Biochemist: The target is a HEAT repeat-containing protein from Micromonospora: MQDPDPGLLATITAASSPRWSDRAKAGHDLARRAERDDIAELLLRLLLDEHDTAVTDATSHALLQRDDTHGVRLIAQAVAGANDEQLDHLYAALGQHLLPDGPTDRFITLCSQLIQDPNPTVRNGTQRLLTWIKPWAPSA

The starting binder is a nanobody: QLQLVESGGGLVQAGGSMRLSCAASRNSSGDFMGWHRQAPGKQRELVAKIFKGWIGYADSVKGRFTISRDNTKNTVYLQMNSLKVEDTAVYYCAASDRYEGEVYWGQGTQVTVSS

Predicted starting complex, target first:
């Protein structure tokens, strides 16, 4: 039994709302708890929202703002499973976060911690992210 | 599969200018694109990069080189001014394709700067 925070329960319920704006807000608000496995599972579904990439946008932006492996791990999973429209939005969020002088070295370091993750989807997505960004990293 | 074709290289005297072009085989406006170069006996190095409206340069070329993009022609340009002998290299266009998760490279174009 997880912590019965009533505000958290309402946000979890909103993650399945028929209204995209409720799901987008849930993705934004749940990102702070991405280290919890049950929340991470919801966030992955929101990253890959079946109906609206505005949910993808809000969720990915919030997860990248964490600047840690929990956020990047979910982004990697999403990239591995996304359709073309979702990929466009995920890579736009990544570009916005990392450019022009964003935390590219930090991001590569976080990805390096994930290349041996026990989940093969995380490993695959992480390799795709590293392949994507490494040619454009500043020279040391 | 994305194909990249460079053009515009050749021989130029120091202090001169040259423009390189890289034509992409499909719409690449959402891809990372740019230029690397490799001088004899050296490792390939990033020269300039562009993603949507964001641009970056290596310190060694800042103020002398300008990257730009014409999305109607799916073409990225590198305007090289005030060329130095140390700019002599094979210049490679590159793109990071977001759909296939791959990096594509052109075959390269030689730029030779003579004193």
């Amino acid at each position: 039994m997880q912590d019965p925070d009533p505000g958290l329960l309402a946000t979890i319920t909103a993650a399945s709302s028929p209204r995209w704006s409720d799901r987008a807000k849930a993705g934004h608000d749940l990102a702070r708890r991405a280290e919890r496995d049950d929340i991470a599972e919801l966030l992955l579904r929101l990253l890959l929202d079946e109906h609206d990439t505005a949910v993808t946008d809000a969720t990915s932006h919030a997860l990248l703002q964490r600047d840690d492996t929990h956020g990047v791990r979910l982004i990697a999973q999403a990239v591995a499973g996304a359709n073309d429209e979702q990929l466009d939005h995920l890579y736009a969020a990544l570009g916005q976060h990392l450019l022009p002088d964003g935390p590219t070295d930090r991001f590569i370091t976080l990805c390096s911690q994930l290349i041996q993750d026990p989940n093969p989807t995380v490993r695959n997505g992480t390799q795709r992210l590293l392949t994507w960004i490494k040619p454009w990293a500043p020279s040391a | 599969q994305l194909q990249l074709v460079e053009s515009g290289g050749g021989l130029v005297q120091a202090g001169g200018s040259m423009r390189l072009s890289c034509a992409a085989s499909r719409n690449s406006s959402g891809d990372f694109m740019g230029w690397h170069r490799q001088a004899p006996g050296k490792q390939r190095e990033l020269v300039a990069k562009i993603f949507k409206g964001w641009i970056g340069y290596a310190d060694s070329v800042k103020g002398r080189f300008t990257i730009s993009r014409d999305n109607t022609k799916n073409t990225v340009y590198l305007q090289m001014n005030s060329l130095k002998v140390e700019d002599t290299a094979v210049y490679y266009c590159a793109a990071s394709d977001r759909y296939e998760g791959e990096v594509y490279w052109g075959q390269g174009t030689q730029v030779t700067v003579s004193s």

Structural biologist: All structures and binding outcomes here are computed predictions, not measurements.

Biochemist: Numbering sequentially along each chain, binder G101 in CDR3 grazes target R128 and T131. How would you describe the impact of G101N?

Structural biologist: Positive, by prediction, so this mutant becomes the parent sequence. Asparagine meets target Q127 and hydrogen-bonds to T131, which probably outweighs binder Y99 losing its hydrogen bonds to target D88 and R128.

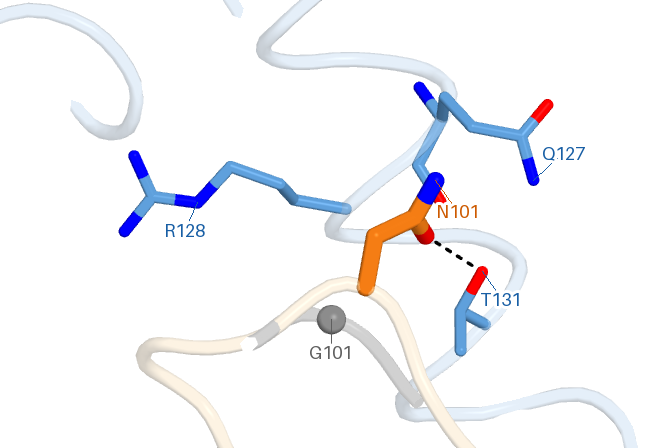
G101N beside target Q127, R128 and T131, with the old residue gray, the new orange and the target blue. Only one of the repeated predictions is pictured each time, with dashes for its possible hydrogen bonds; some don't hold up in repeat predictions, and the text doesn't count them.

Biochemist: Does N101Y, replacing that partner of target Q127 and T131, sacrifice binding strength?

Structural biologist: No, predicted strength is preserved. Tyrosine hydrogen-bonds to target N124 and R128 instead, apparently an even trade. The parent sequence keeps N101.

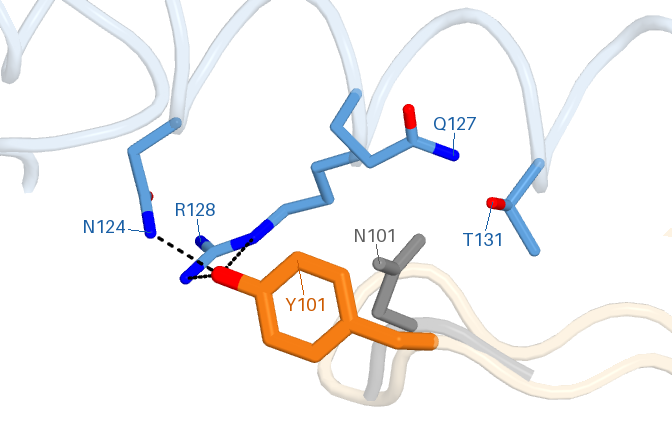
N101Y with target N124, Q127, R128 and T131.

Biochemist: Next come M33D, K49R and N101H together. CDR1's M33 brushes target W136, CDR2's K49 touches target L99 and hydrogen-bonds to W136's backbone, and binder N101 meets target Q127 and T131. Does this mutant bind more tightly than the parent sequence?

Structural biologist: No, predicted binding is far weaker, and it is dropped. No reliable pose emerges, so contacts cannot show which substitution is responsible.

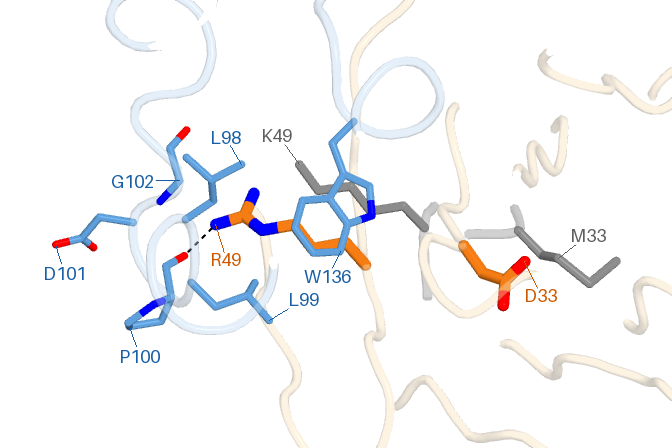
K49R and M33D with target L99, D101 and W136.

Biochemist: Rate M33W with Y99M. Binder M33 skims target W136, while CDR3's Y99 rests on target D84 and L87.

Structural biologist: Harmful, the prediction says, so neither stays. Binder W33 gains a backbone hydrogen bond to target W136, but M99 finds no lasting partner, and framework H36 loses its packing against target P135 and W136. Either loss could matter.

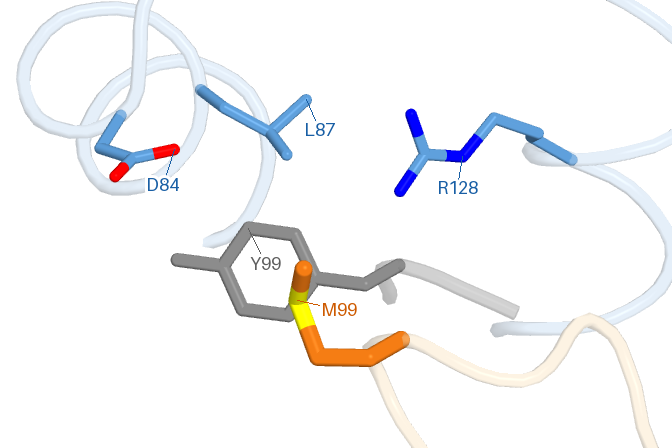
Y99M with target D84, L87 and R128.

Biochemist: CDR1's F32 lies against target L99, W132 and W136, and CDR3's S96 hydrogen-bonds to both tryptophans. Is F32L with S96Y tolerated without loss of affinity?

Structural biologist: Yes, predicted affinity even improves, and both enter the parent sequence. Leucine still touches both tryptophans, while tyrosine hydrogen-bonds to target Y91 and lies against Y91, T131 and W132. Binder Y99 also regains target D88. The added aromatic packing may help, but neither substitution is isolated.

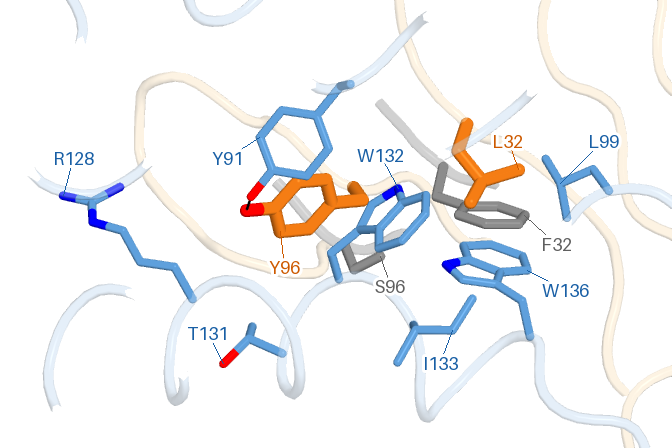
S96Y and F32L with target Y91, T131, W132 and W136.

Biochemist: CDR1's G30 has no stable contact with the target. Does G30N reduce affinity?

Structural biologist: No, computed affinity seems steady, probably because asparagine finds no partner either. Glycine stays.

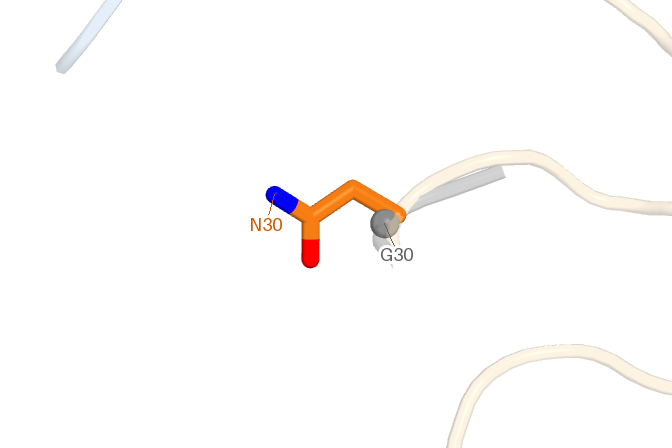
G30N, with no target residue close enough to draw.

Biochemist: CDR1's G34 grazes target W136, CDR2's F51 covers target Y91, A92, G95 and L99, and binder N101 now touches target R128 and T131. What is the combined impact of G34Y, F51Y and N101Y?

Structural biologist: Strongly negative, by prediction, and none is kept. There is no trustworthy pose to interpret. Since N101Y was tolerated earlier, I suspect crowding at binder position 34 or 51.

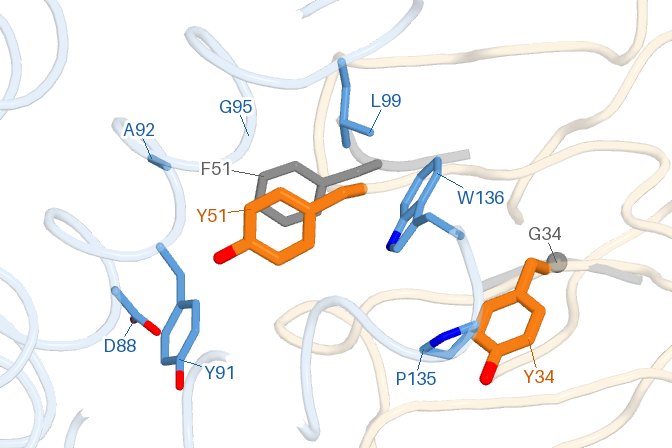
F51Y and G34Y with target Y91, A92, G95, L99 and W136.

Biochemist: Binder Y96 hydrogen-bonds to target Y91 and contacts T131 and W132. Does Y96I sacrifice binding strength?

Structural biologist: Yes, a great deal of predicted strength, so tyrosine stays. Isoleucine touches target W132, P135 and W136, but its branched side chain cannot hydrogen-bond. That may explain the drop, along with binder R98 losing its packing against target D88.

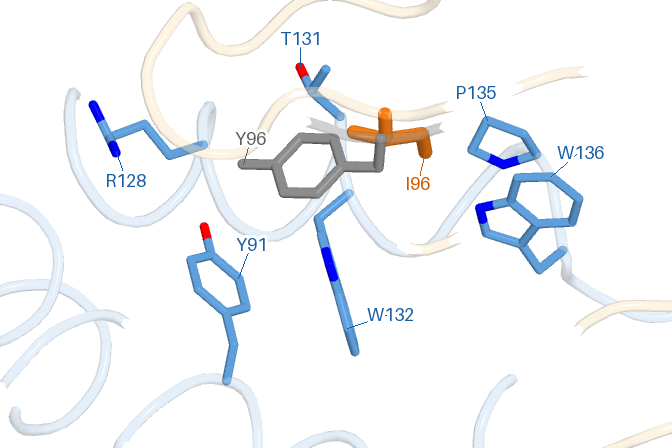
Y96I with target Y91, W132, P135 and W136.

Biochemist: CDR3's R98 forms a salt bridge with target D88 and leans on Y91. Does the R98Y mutant bind more tightly?

Structural biologist: No, modelled binding is far weaker, and the parent sequence stands. Tyrosine reaches target L87, Y91 and R128, but binder positions 98 and 99 both let go of D88. A new salt bridge from binder K52 to that aspartate apparently cannot compensate.

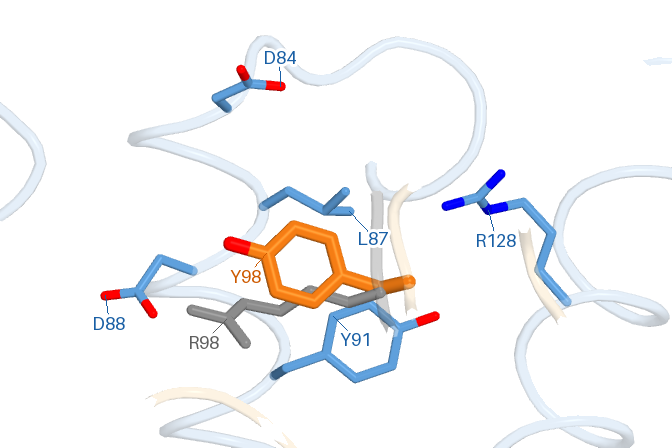
R98Y with target L87, D88, Y91 and R128.

Biochemist: Rate Y96Q, which replaces the ring lying against target Y91, T131 and W132.

Structural biologist: It is predicted to be harmful and is set aside. Glutamine hydrogen-bonds to target W136 and the T131 backbone, which seemingly fails to repay the lost Y91 contact and binder Y99's lost hydrogen bond to target D88.

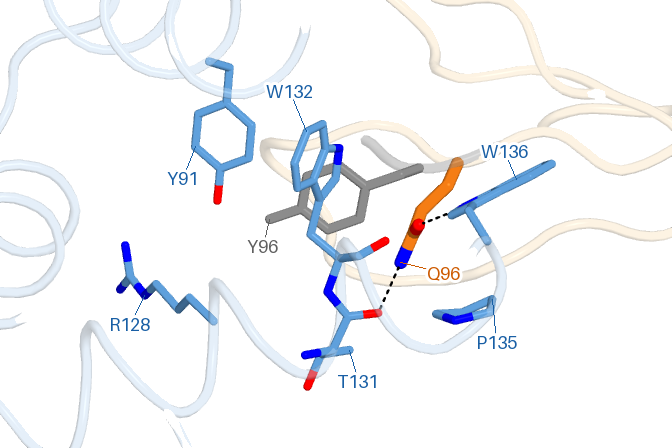
Y96Q with target Y91, T131, W132 and W136.

Biochemist: Binder G34 only just reaches target W136. Is G34A tolerated without loss of affinity?

Structural biologist: No, predicted affinity falls sharply, so glycine remains. Alanine presses on target P135, binder H36 loses its packing against P135 and W136, and binder K49 loses its hydrogen bond to W136's backbone. Even one methyl group seems enough to displace this target loop.

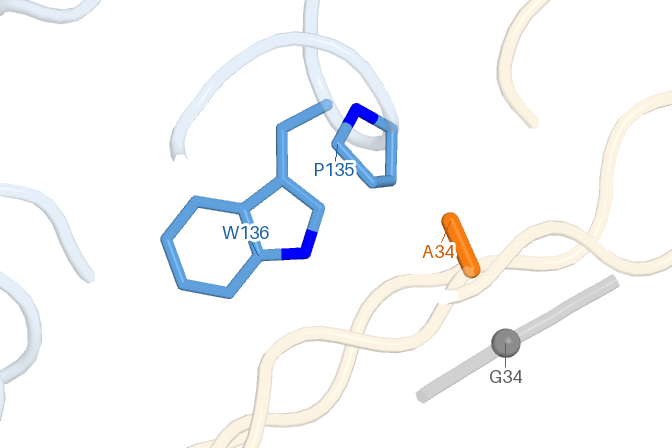
G34A with target P135 and W136.

Biochemist: Now G30N and R98Y together, replacing a glycine with no regular partner and the arginine on target D88 and Y91. Do they reduce affinity?

Structural biologist: No, predicted affinity holds steady, and the parent sequence is unchanged. This time the tyrosine touches and hydrogen-bonds to target D88, which may replace the salt bridge. Binder N30 merely brushes D88, so how it offsets the cost of R98Y is unclear.

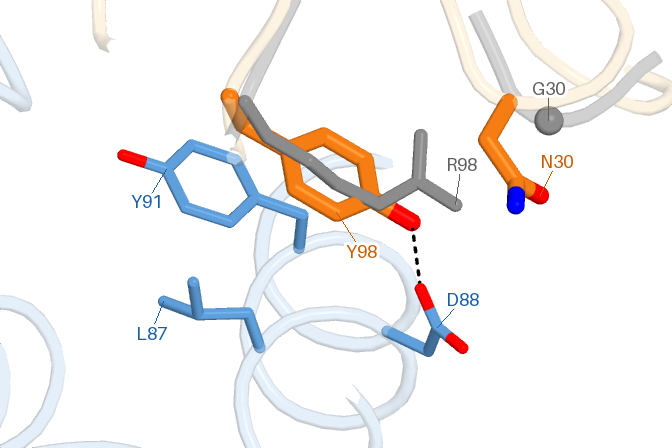
R98Y and G30N with target L87, D88 and Y91.

Biochemist: Binder L32 touches target W132 and W136, CDR2's W54 covers target G95, Q96 and L99, and binder Y96 meets target Y91, T131 and W132. How would you describe the impact of L32V, W54Y and Y96S?

Structural biologist: Negative, according to the prediction, and the mutant is dropped. Valine keeps both tryptophans, and serine hydrogen-bonds to them but gives up target Y91. Binder Y54 touches target Q96 and P100, losing G95 and L99. Smaller side chains may cover this helix less well, though the blame cannot be divided.

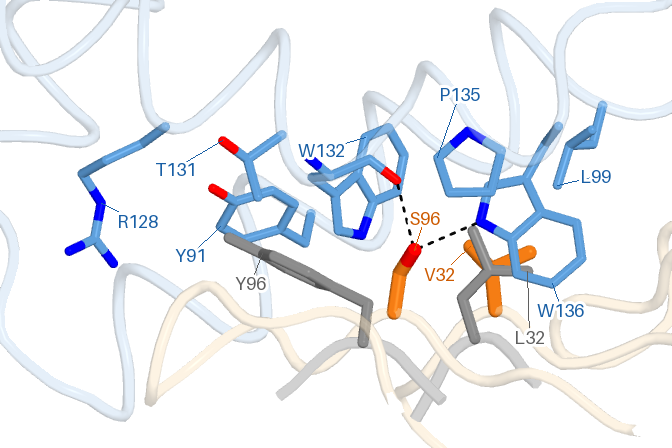
Y96S and L32V with target Y91, L99, W132 and W136.

Biochemist: Binder Y96 hydrogen-bonds to target Y91, binder R98 pairs with target D88, and binder Y99 touches target D84 and D88. Does combining Y96S, R98Y and Y99R sacrifice binding strength?

Structural biologist: No, predicted strength improves, making this the parent sequence. Serine hydrogen-bonds to target W136 and the W132 backbone. The new tyrosine lies against target L87, Y91 and W132 and hydrogen-bonds to D88, while the new arginine takes over the D88 salt bridge. Framework K62 also pairs with target D101. The three substitutions plausibly cooperate, relocating the aromatic packing while preserving the charge pair.

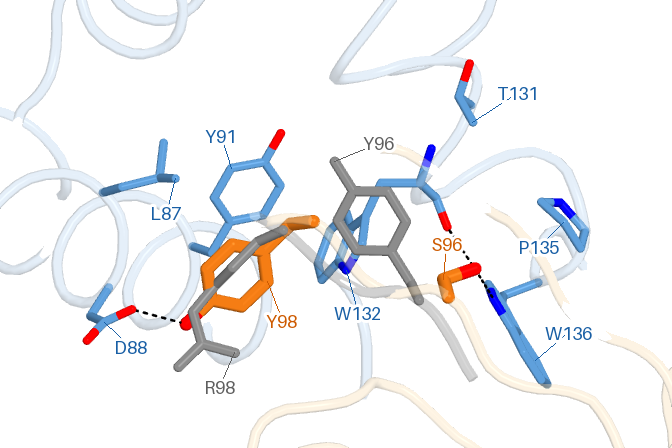
R98Y and Y96S with target L87, D88, Y91, W132 and W136.

Biochemist: CDR3's A95 makes glancing contact with target W136. Does the A95W mutant bind more tightly?

Structural biologist: No, modelled binding is essentially unchanged, so alanine stays. Tryptophan also only grazes W136, suggesting that its bulk points away from the interface.

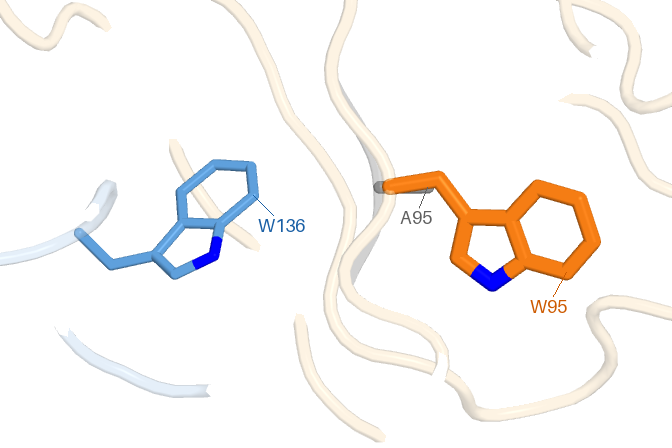
A95W with target W136.

Biochemist: Which design is best overall?

Structural biologist: The one carrying F32L, R98Y, Y99R and G101N, predicted to bind far better than the start: QLQLVESGGGLVQAGGSMRLSCAASRNSSGDLMGWHRQAPGKQRELVAKIFKGWIGYADSVKGRFTISRDNTKNTVYLQMNSLKVEDTAVYYCAASDYRENEVYWGQGTQVTVSS

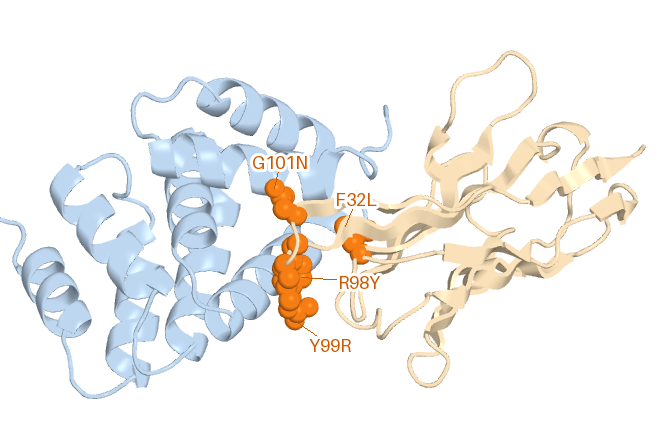
The final complex, with the target pale blue, the binder pale orange and side chains that differ from the start as orange spheres.

Biochemist: What does this target want from a binder?

Structural biologist: The predictions favor a close fit around target W132, P135 and W136, with hydrophobic leucine at binder position 32, hydrogen bonds to the target backbone from H36 and K49, and glycine at 34 to leave room. The binder's aromatic F51 and W54 cover the target helix from Y91 to L99, although neither was changed alone.

In CDR3, they favor a hold on target D88, best supplied by tyrosine at 98 beside arginine at 99. Serine suits binder position 96 alongside that pair, whereas tyrosine does well there when 98 is arginine. Binder position 101 takes a hydrogen-bonding side chain, either asparagine or tyrosine.

They argue against added bulk at binder position 34, isoleucine or glutamine at 96, and substitutions that leave CDR3 without a grip on target D88.